# Designing an antibody Fv against a Pseudomonas DUF4440 domain-containing protein

Target sequence: MQSGEPQQVAALYSDDAILLPTLSSKPRLTAESRIDYFKGFLSKQPSGVLNTYHVTQGCNMVNLSGLYTFTFARTGEKVPARYSFTYRLDAGHWLIHSHHSSLLPGS

Starting Fv, with its heavy and light chains each numbered sequentially: VH: EVQLQQSGADLVKPGASVKLSCTASGFSFILLIMHWVKQRPEQGLEWIGRIIPLSGRTKYDPKFQGKATITTDTSSNTAYLQLSSLTSEDTAVYYCASSFPLPWITQFYWGQGTSVTVSS VL: DIQMTQSPASLSASVGETVTITCRASGNIYNYLAWYQQKQGKSPQLLVYSASNRADGVPSRFSGSGSGTQYSLKINSLQPEDFGSYYCQHHLHNPLTFGGGTKLEIK

Folding the sequences together gives this model.
Amino acid sequence: MQSGEPQQVAALYSDDAILLPTLSSKPRLTAESRIDYFKGFLSKQPSGVLNTYHVTQGCNMVNLSGLYTFTFARTGEKVPARYSFTYRLDAGHWLIHSHHSSLLPGS
Amino acid sequence: EVQLQQSGADLVKPGASVKLSCTASGFSFILLIMHWVKQRPEQGLEWIGRIIPLSGRTKYDPKFQGKATITTDTSSNTAYLQLSSLTSEDTAVYYCASSFPLPWITQFYWGQGTSVTVSS
Amino acid sequence: DIQMTQSPASLSASVGETVTITCRASGNIYNYLAWYQQKQGKSPQLLVYSASNRADGVPSRFSGSGSGTQYSLKINSLQPEDFGSYYCQHHLHNPLTFGGGTKLEIK
């Protein structure tokens, strides 16, 4: 799946970004660690929807928080989860500075 | 909650150009990917291309290279589609649509469409 | 590029009947497939995303299925409001091409 290359997904994140992913207990604090996470995640061929979303916009930051559900094509497994993204404006580019995703309780 | 409002109908002459607009509200424009879709009378939907508003980066279906130009103005939350060298084949309804910049999120939100008629 | 072949191009059916519309992709699209309904003079409306997930507010008589290159939309017990045009679209990679459409008419 060419559009899902781990490096291309990781490039959406700032160099100092914090990824707290749903499917790993390990925080991903470097580009290399985020690429490693996305190699595994994308290999499962995920797809999904934002079920809800709430946007808070500041001067150089935007927070997007809510619920999303992702489905893995290889297994049919559905993962309902909570998310929070904080985007930061870095040298003219909006990049993800913080991404927290966790399982919905009782799921 | 994402709402896309498109410009009104256009009647244009062959050989001219037209520029269509699509203004987003109900979500942060910088977090959207903006798409354009063509539908000729009695025909199906054709994806034209998309733009990432912050960077200005575009992708087009090869059929529309040289015909369509997609731009944005982030200060007005507006995406544009310019069509050049118009012919009767360009008579269609043009939709804008938006998606999210996460590769696993596949939702589209649609505008109401803009009719363009090229009269010879 | 992925090409989508949708069949049938047109279909006549009566209220209460069950119909099936199919899409074939020219390569594996890994369930990155959406189904839309379009009423005359209106924009497309999402029915199904990720091949099998009904969008919010879509009646349960609509169901999507399939995997790989073969996908279907089934409409059980047709209602008067179900007549219109139906399209599939893949979301694997650009260009995000559509099927040719199916016009569903009252018999």

All structures and binding outcomes here are computed rather than measured.

## Trial 1

Light L92, in CDR-L3, only grazes target M1 and S3. Is light L92R predicted to bind better or worse than the starting design?

Prediction: Neither; it is about the same. The arginine rests against target M1 and hydrogen-bonds to its backbone, but a bond to a probably mobile chain end may be worth little. The starting design remains the running best.

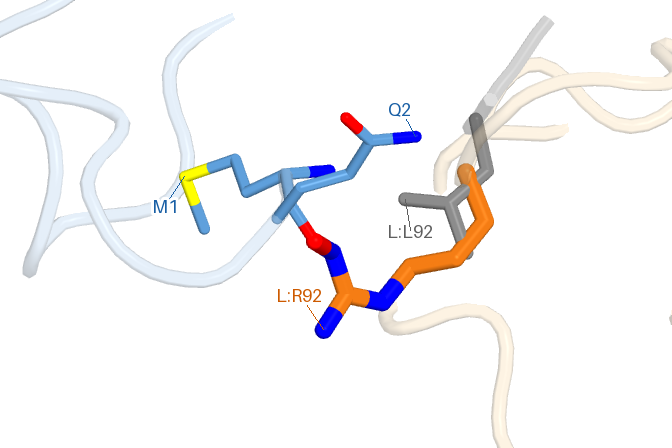
Light L92R near target M1 and Q2, with the old side chain gray, the new one orange and target residues blue. Dashes in these pictures mark polar contacts in a single prediction; the text goes by what most predictions agree on, which may be fewer bonds.

## Trial 2

Heavy I30, in CDR-H1, leans on target W94, while heavy I105, in CDR-H3, lies along target G48, V49 and L50. Is heavy I30L/I105Y expected to be beneficial, detrimental or neutral?

Prediction: Detrimental. No reliable pose emerges, so contacts cannot explain the loss or assign it to either replacement. Both are dropped.

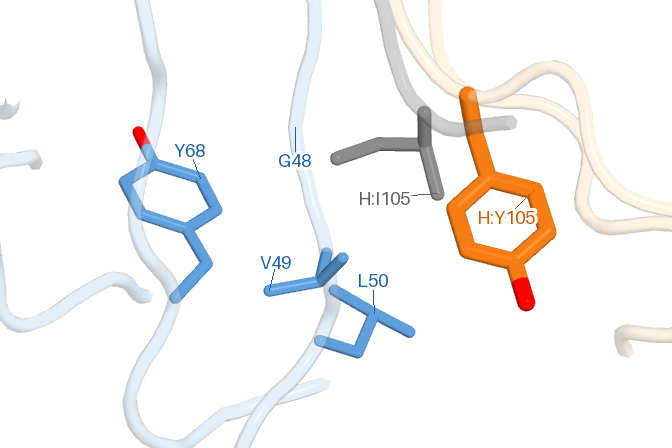
Heavy I105Y with target G48, V49, L50 and Y68.

## Trial 3

Heavy L102, in CDR-H3, touches target F85. What is the computed binding outcome of heavy L102E?

Prediction: No meaningful shift. The glutamate only skims target L12, F85, Y87 and I96, and heavy I105 loses target V49. A charge seems ill suited to this greasy patch, and the contacts do not explain the tolerance. Leucine stays.

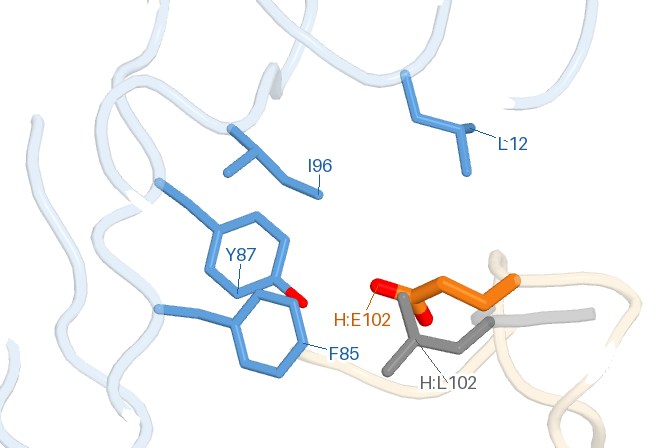
Heavy L102E with target L12, F85, Y87 and I96.

## Trial 4

Heavy F27, in CDR-H1, covers target Y53, V55 and L64; heavy L54, in CDR-H2, meets target G92, H93 and W94. Does heavy F27Y/L54F make the modelled binder stickier?

Prediction: No, about equally sticky. The tyrosine keeps the same partners, as a similar ring might, while the new phenylalanine retains only target W94. Neither is kept.

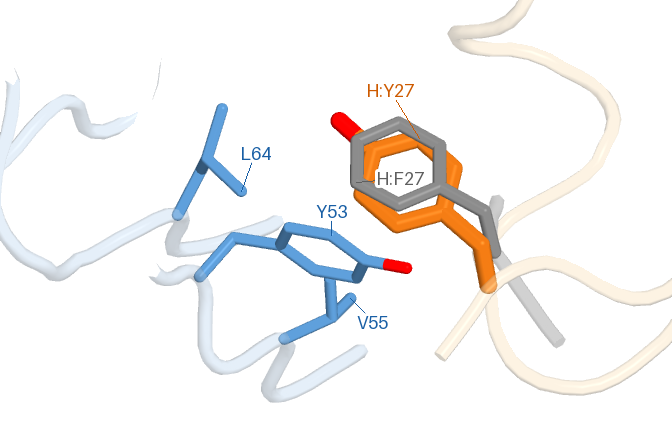
Heavy F27Y with target Y53, V55 and L64.

## Trial 5

Heavy Q107, in CDR-H3, touches target V49 and hydrogen-bonds to the backbone of target L50. Should heavy Q107N be expected to bind better or worse than the running best?

Prediction: Better; binding improves. Asparagine preserves both interactions and also nestles against target L50, although heavy L54 loses target H93. The shorter amide probably fits this strand more snugly, with less flexibility to surrender. This becomes the running best.

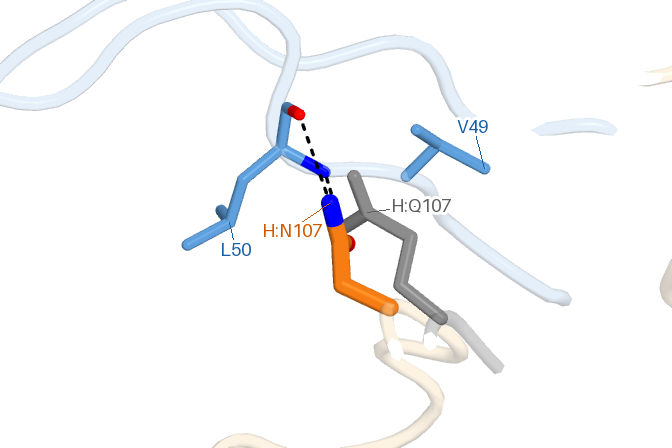
Heavy Q107N with target V49 and L50.

## Trial 6

Heavy F100, in CDR-H3, contacts target L50. Light Y32, in CDR-L1, sits against target P46 and S47 and hydrogen-bonds to the P46 backbone. Which label fits the predicted effect of heavy F100V/light Y32Q: beneficial, detrimental or neutral?

Prediction: Detrimental. The valine still reaches target L50, but the glutamine keeps only target S47. The lost hydrogen bond is a plausible cause, though the smaller valine may contribute. Both are discarded.

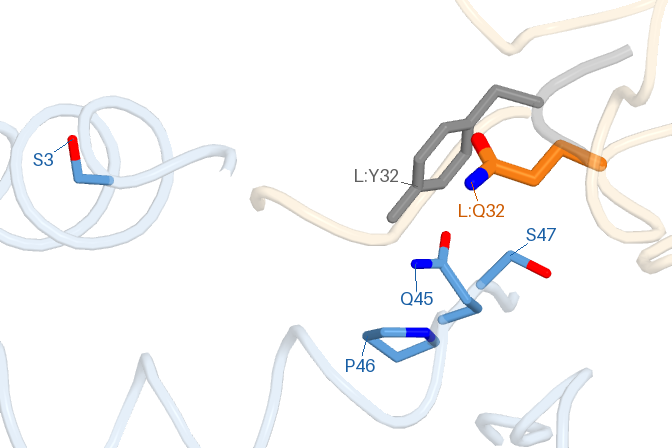
Light Y32Q with target Q45, P46 and S47.

## Trial 7

Heavy L54 now touches target W94, and light N31, in CDR-L1, touches target A73. What is the modelled binding outcome of heavy L54A/light N31Y?

Prediction: An improvement. Each keeps its partner, while light Y32 loses its packing against target P46 and S47. Alanine apparently suffices beside W94, and tyrosine may cover A73 more fully, but the contacts do not reveal which helps. Both join the running best.

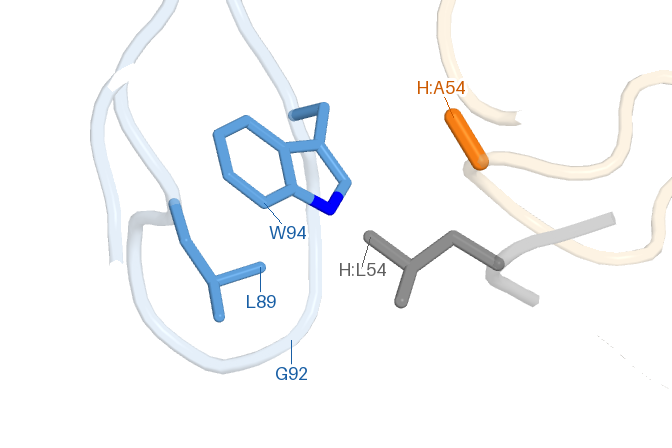
Heavy L54A with target L89, G92 and W94.

## Trial 8

Heavy I30 rests on the ring of target W94. Is heavy I30G predicted to make the binder stickier?

Prediction: No, less sticky. Glycine hardly reaches W94, and heavy A54 loses it too. New light-chain contacts with target S47, G48 and T71 do not compensate, suggesting that nonpolar cover for this tryptophan matters. Isoleucine stays.

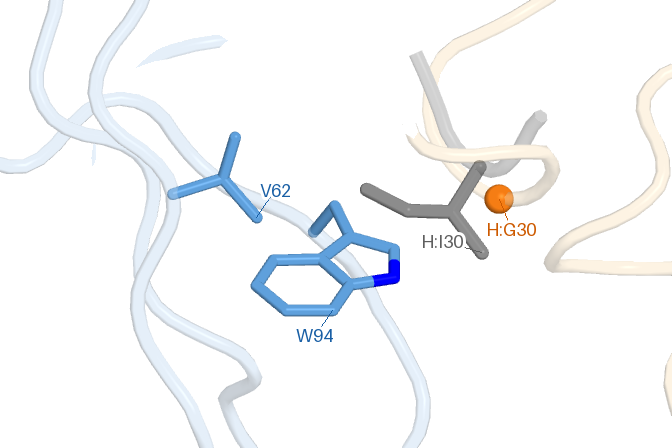
Heavy I30G with target V62 and W94.

## Trial 9

Heavy L102 touches target F85. Heavy W104, in CDR-H3, sits among target V9, F38, F41, P46 and F70, its backbone bonded to that of target G48. Does heavy L102I/W104F bind better or worse than the running best in the model?

Prediction: Neither; it is about the same. The isoleucine adds target L50 and L64. The phenylalanine trades target F38 for L42, keeps the G48 bond and gains a backbone bond to target Q2. Light Y30 loses target Q45, so gains and losses may cancel. The running best is unchanged.

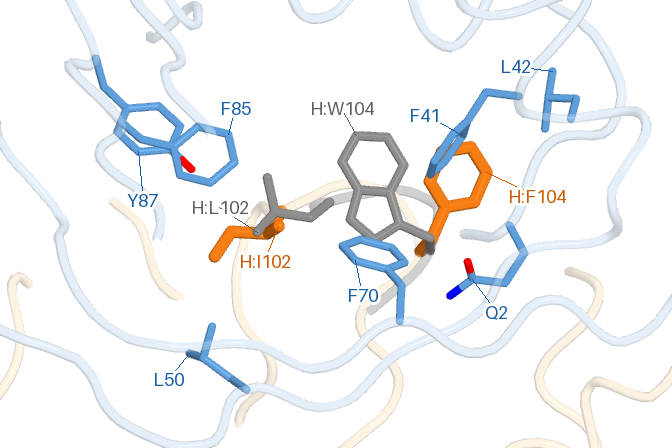
Heavy L102I/W104F with target F41, L42, L50, F70 and F85.

## Trial 10

Heavy N107 touches target V49 and L50, bonding to the latter's backbone. Light H91, in CDR-L3, lies against target M1, linked backbone to backbone. Is heavy N107W/light H91F computed to be beneficial, detrimental or neutral?

Prediction: Strongly detrimental. Both new rings make only glancing contact. Their predecessors' hydrogen bonds vanish, as do those from heavy T106 to target G48 and heavy V2 to target Y53. Tryptophan plausibly pries CDR-H3 off the strand, though the light replacement may share the blame. Neither is kept.

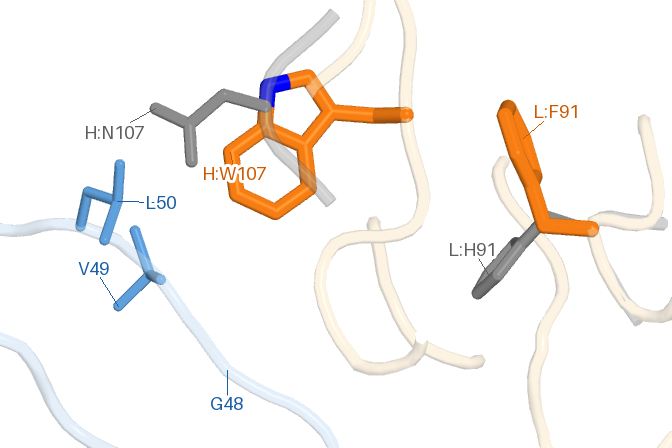
Heavy N107W/light H91F with target G48, V49 and L50, the old binder superimposed on the new pose.

## Trial 11

Heavy I30 still lies against target W94. What is the expected binding outcome of heavy I30L alone?

Prediction: A reduction. Leucine also touches W94, so the contacts offer no explanation. Isoleucine's branching near the backbone may suit the site or the loop better, and this replacement could account for some of the loss in trial 2. It is dropped.

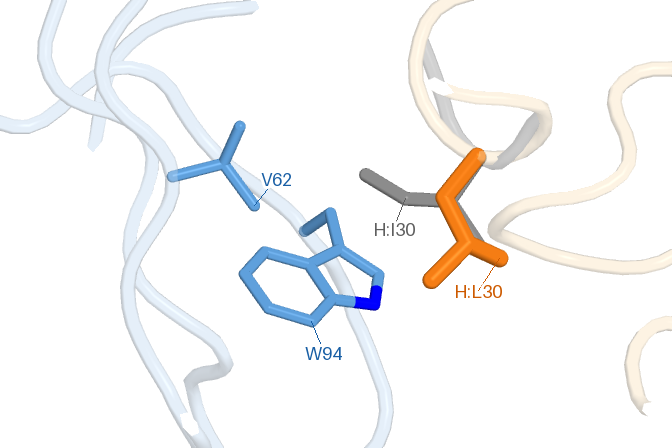
Heavy I30L with target V62 and W94.

## Trial 12

Heavy F27 spans target Y53, V55 and L64. Does heavy F27P make the binder stickier in the model?

Prediction: No, less sticky. Proline retains only Y53, although heavy F100 picks up L64. Since tyrosine kept the whole patch, a broad ring probably suits it; proline may also distort the loop. Phenylalanine stays.

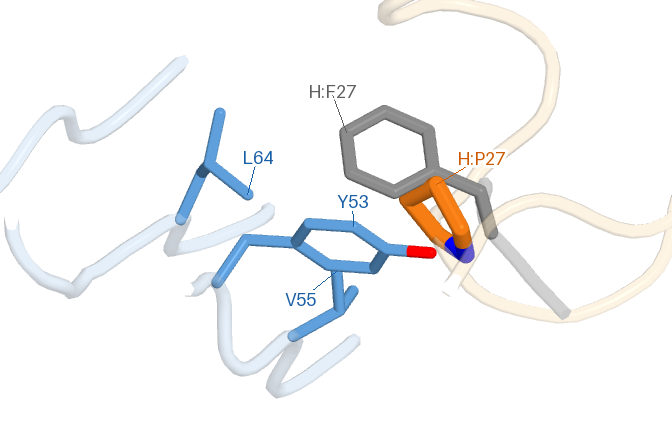
Heavy F27P with target Y53, V55 and L64.

## Trial 13

Heavy L31, in CDR-H1, contacts target V62 and Y87, heavy L102 contacts target F85, and light L92 brushes target Q2. Is heavy L31R/L102M/light L92Y predicted to bind better or worse than the running best?

Prediction: Much worse; binding drops sharply, and the complex cannot be modelled with confidence. Arginine on a nonpolar patch is a suspect, especially as the other positions tolerated earlier changes, but nothing isolates it. All are discarded.

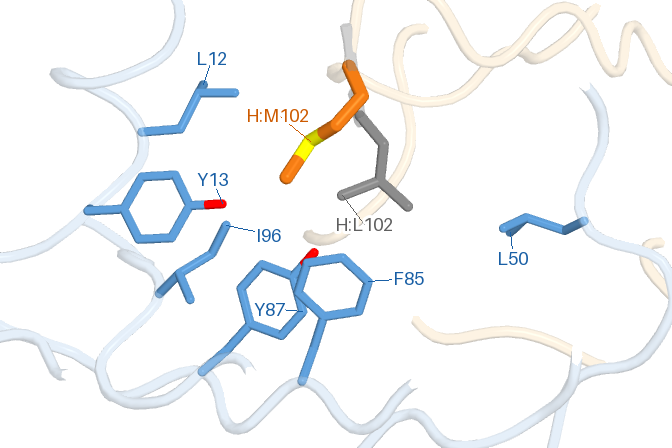
Heavy L102M with target L12, L50, F85 and Y87.

## Trial 14

Heavy P103, in CDR-H3, touches target Q2 and the helix residues V9 and L12. Is the expected effect of heavy P103R beneficial, detrimental or neutral?

Prediction: Neutral. Arginine gives up those contacts for a salt bridge with target E5, while heavy L102 takes over target L12. The ion pair perhaps just repays the lost packing. Proline stays.

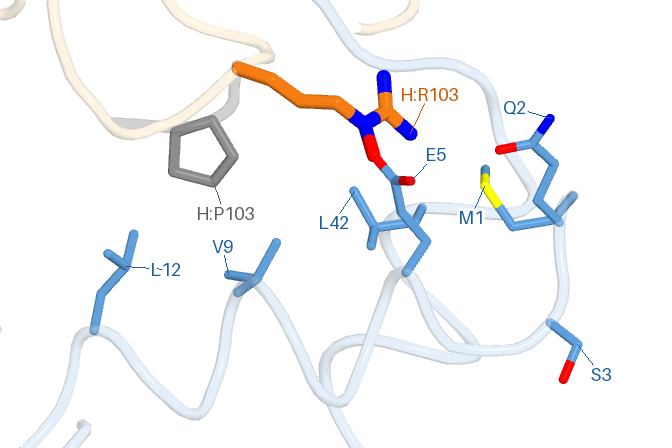
Heavy P103R with target E5, V9 and L12.

## Trial 15

Heavy P101, in CDR-H3, skims target L12 and Y87; heavy L102 touches target F85; and light N53, in CDR-L2, touches target T71. What is the predicted binding outcome of heavy P101L/L102I/light N53I?

Prediction: An improvement. Heavy L101 forms a backbone hydrogen bond to target Y87, heavy I102 adds target L50, and light I53 keeps target T71. Heavy I105 also regains target V49. Removing proline may let the loop settle, but no replacement can claim sole credit. All enter the running best.

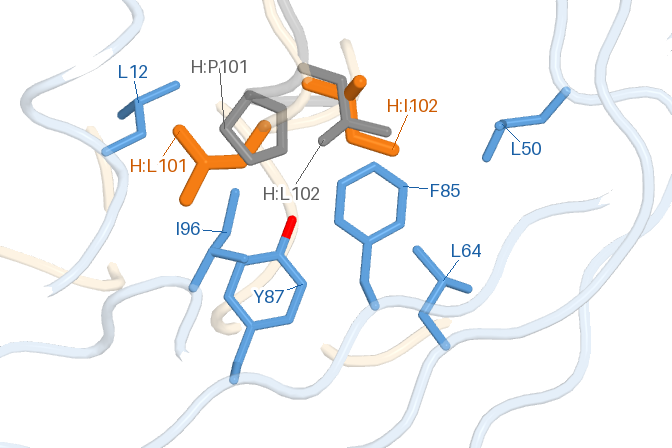
Heavy P101L/L102I with target L12, L50, F85 and Y87.

## Trial 16

Heavy I30 contacts target W94, and light Y31 contacts target A73. Is heavy I30A/light Y31F expected to make the binder stickier?

Prediction: No, less sticky. Both keep their partners, but heavy L31 loses a contact with target L64. The earlier results at heavy position 30 point toward the alanine, though the missing tyrosine hydroxyl could matter too. Neither is kept.

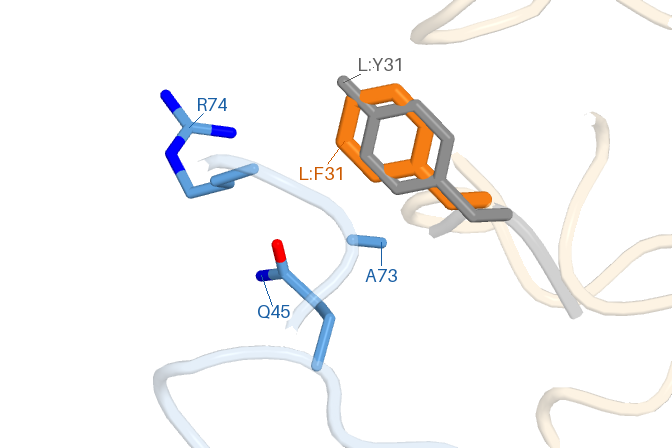
Light Y31F with target Q45, A73 and R74.

## Trial 17

Heavy I33, in CDR-H1, grazes target M1. Light Y32 touches target Q45 and hydrogen-bonds to the backbone of target P46. Does the model have heavy I33T/light Y32L binding better or worse than the running best?

Prediction: Much worse; binding drops steeply. The threonine finds no lasting partner, the leucine only brushes Q45 and P46, and heavy L101 loses its bond to target Y87. As in trial 6, losing the P46 bond is a likely contributor, though again it is not isolated. Both are dropped.

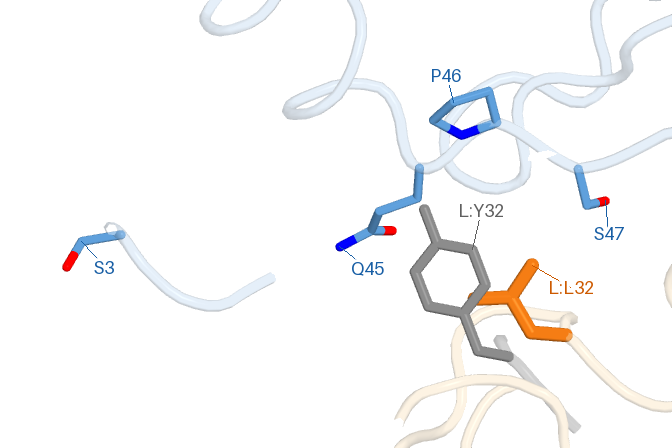
Light Y32L with target Q45, P46 and S47.

## Trial 18

Heavy W104 now contacts target F38, F41, P46 and H99 and pairs with the backbone of target G48. Light H93, in CDR-L3, skims target Q2. Is heavy W104F/light H93N predicted to be beneficial, detrimental or neutral?

Prediction: Beneficial. The phenylalanine exchanges target H99 for V9, L42 and F70, keeping the rest. Heavy F100, I102 and F104 gain backbone bonds to target M1, while light N93 has no stable contact. The smaller ring may seat better here, but it gave no gain alongside heavy L102I in trial 9, so the intervening changes or the light replacement may matter. Both are kept.

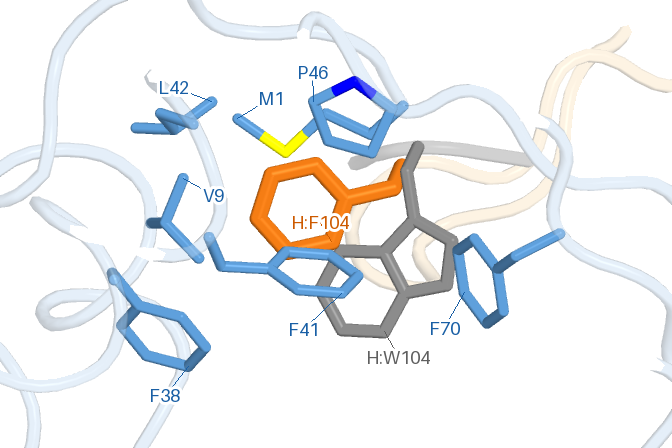
Heavy W104F with target V9, F38, F41, L42 and F70.

## The overall best and what the target favors

The best design carries heavy L54A/P101L/L102I/W104F/Q107N and light N31Y/N53I/H93N. Its modelled interface is confident, and it is predicted to bind far better than the start.

Final sequence: VH: EVQLQQSGADLVKPGASVKLSCTASGFSFILLIMHWVKQRPEQGLEWIGRIIPASGRTKYDPKFQGKATITTDTSSNTAYLQLSSLTSEDTAVYYCASSFLIPFITNFYWGQGTSVTVSS VL: DIQMTQSPASLSASVGETVTITCRASGNIYYYLAWYQQKQGKSPQLLVYSASIRADGVPSRFSGSGSGTQYSLKINSLQPEDFGSYYCQHHLNNPLTFGGGTKLEIK

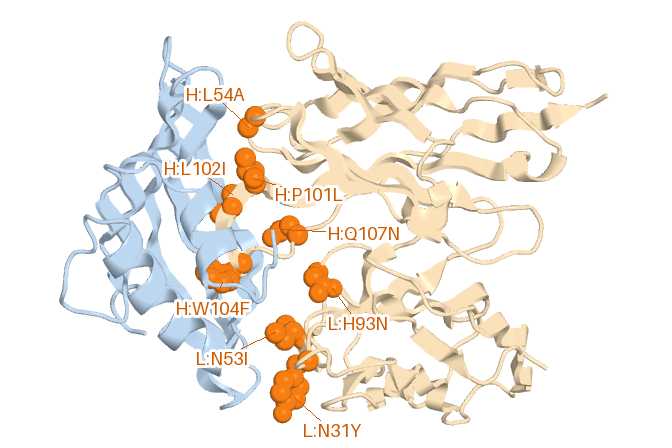
The final complex, with the target pale blue, the binder pale orange and side chains that differ from the start as orange spheres.

The predictions favor an interface centered on CDR-H3. Heavy F104 supplies an aromatic ring to the pocket around target F38, F41, L42 and F70, while aliphatic heavy L101 and I102 cover target L12, L50, L64 and F85. Heavy T106 and the short amide of heavy N107 hydrogen-bond to the strand backbone at target G48 and L50. The bonds to target M1 deserve more caution, since chain ends tend to move.

Around this core, the predictions favor an aromatic ring at heavy 27 for target Y53 and L64, isoleucine at heavy 30 for target W94, and tyrosine at light 32 for the target P46 backbone. Alanine at heavy 54 and tyrosine at light 31 are favored as a pair.

They argue against glycine or leucine at heavy 30 and proline at heavy 27. On evidence from combined replacements only, they also discourage bulky rings at heavy 105 or 107, arginine at heavy 31 and loss of light Y32. Adding charge at light 92, heavy 102 or heavy 103 brings no predicted gain.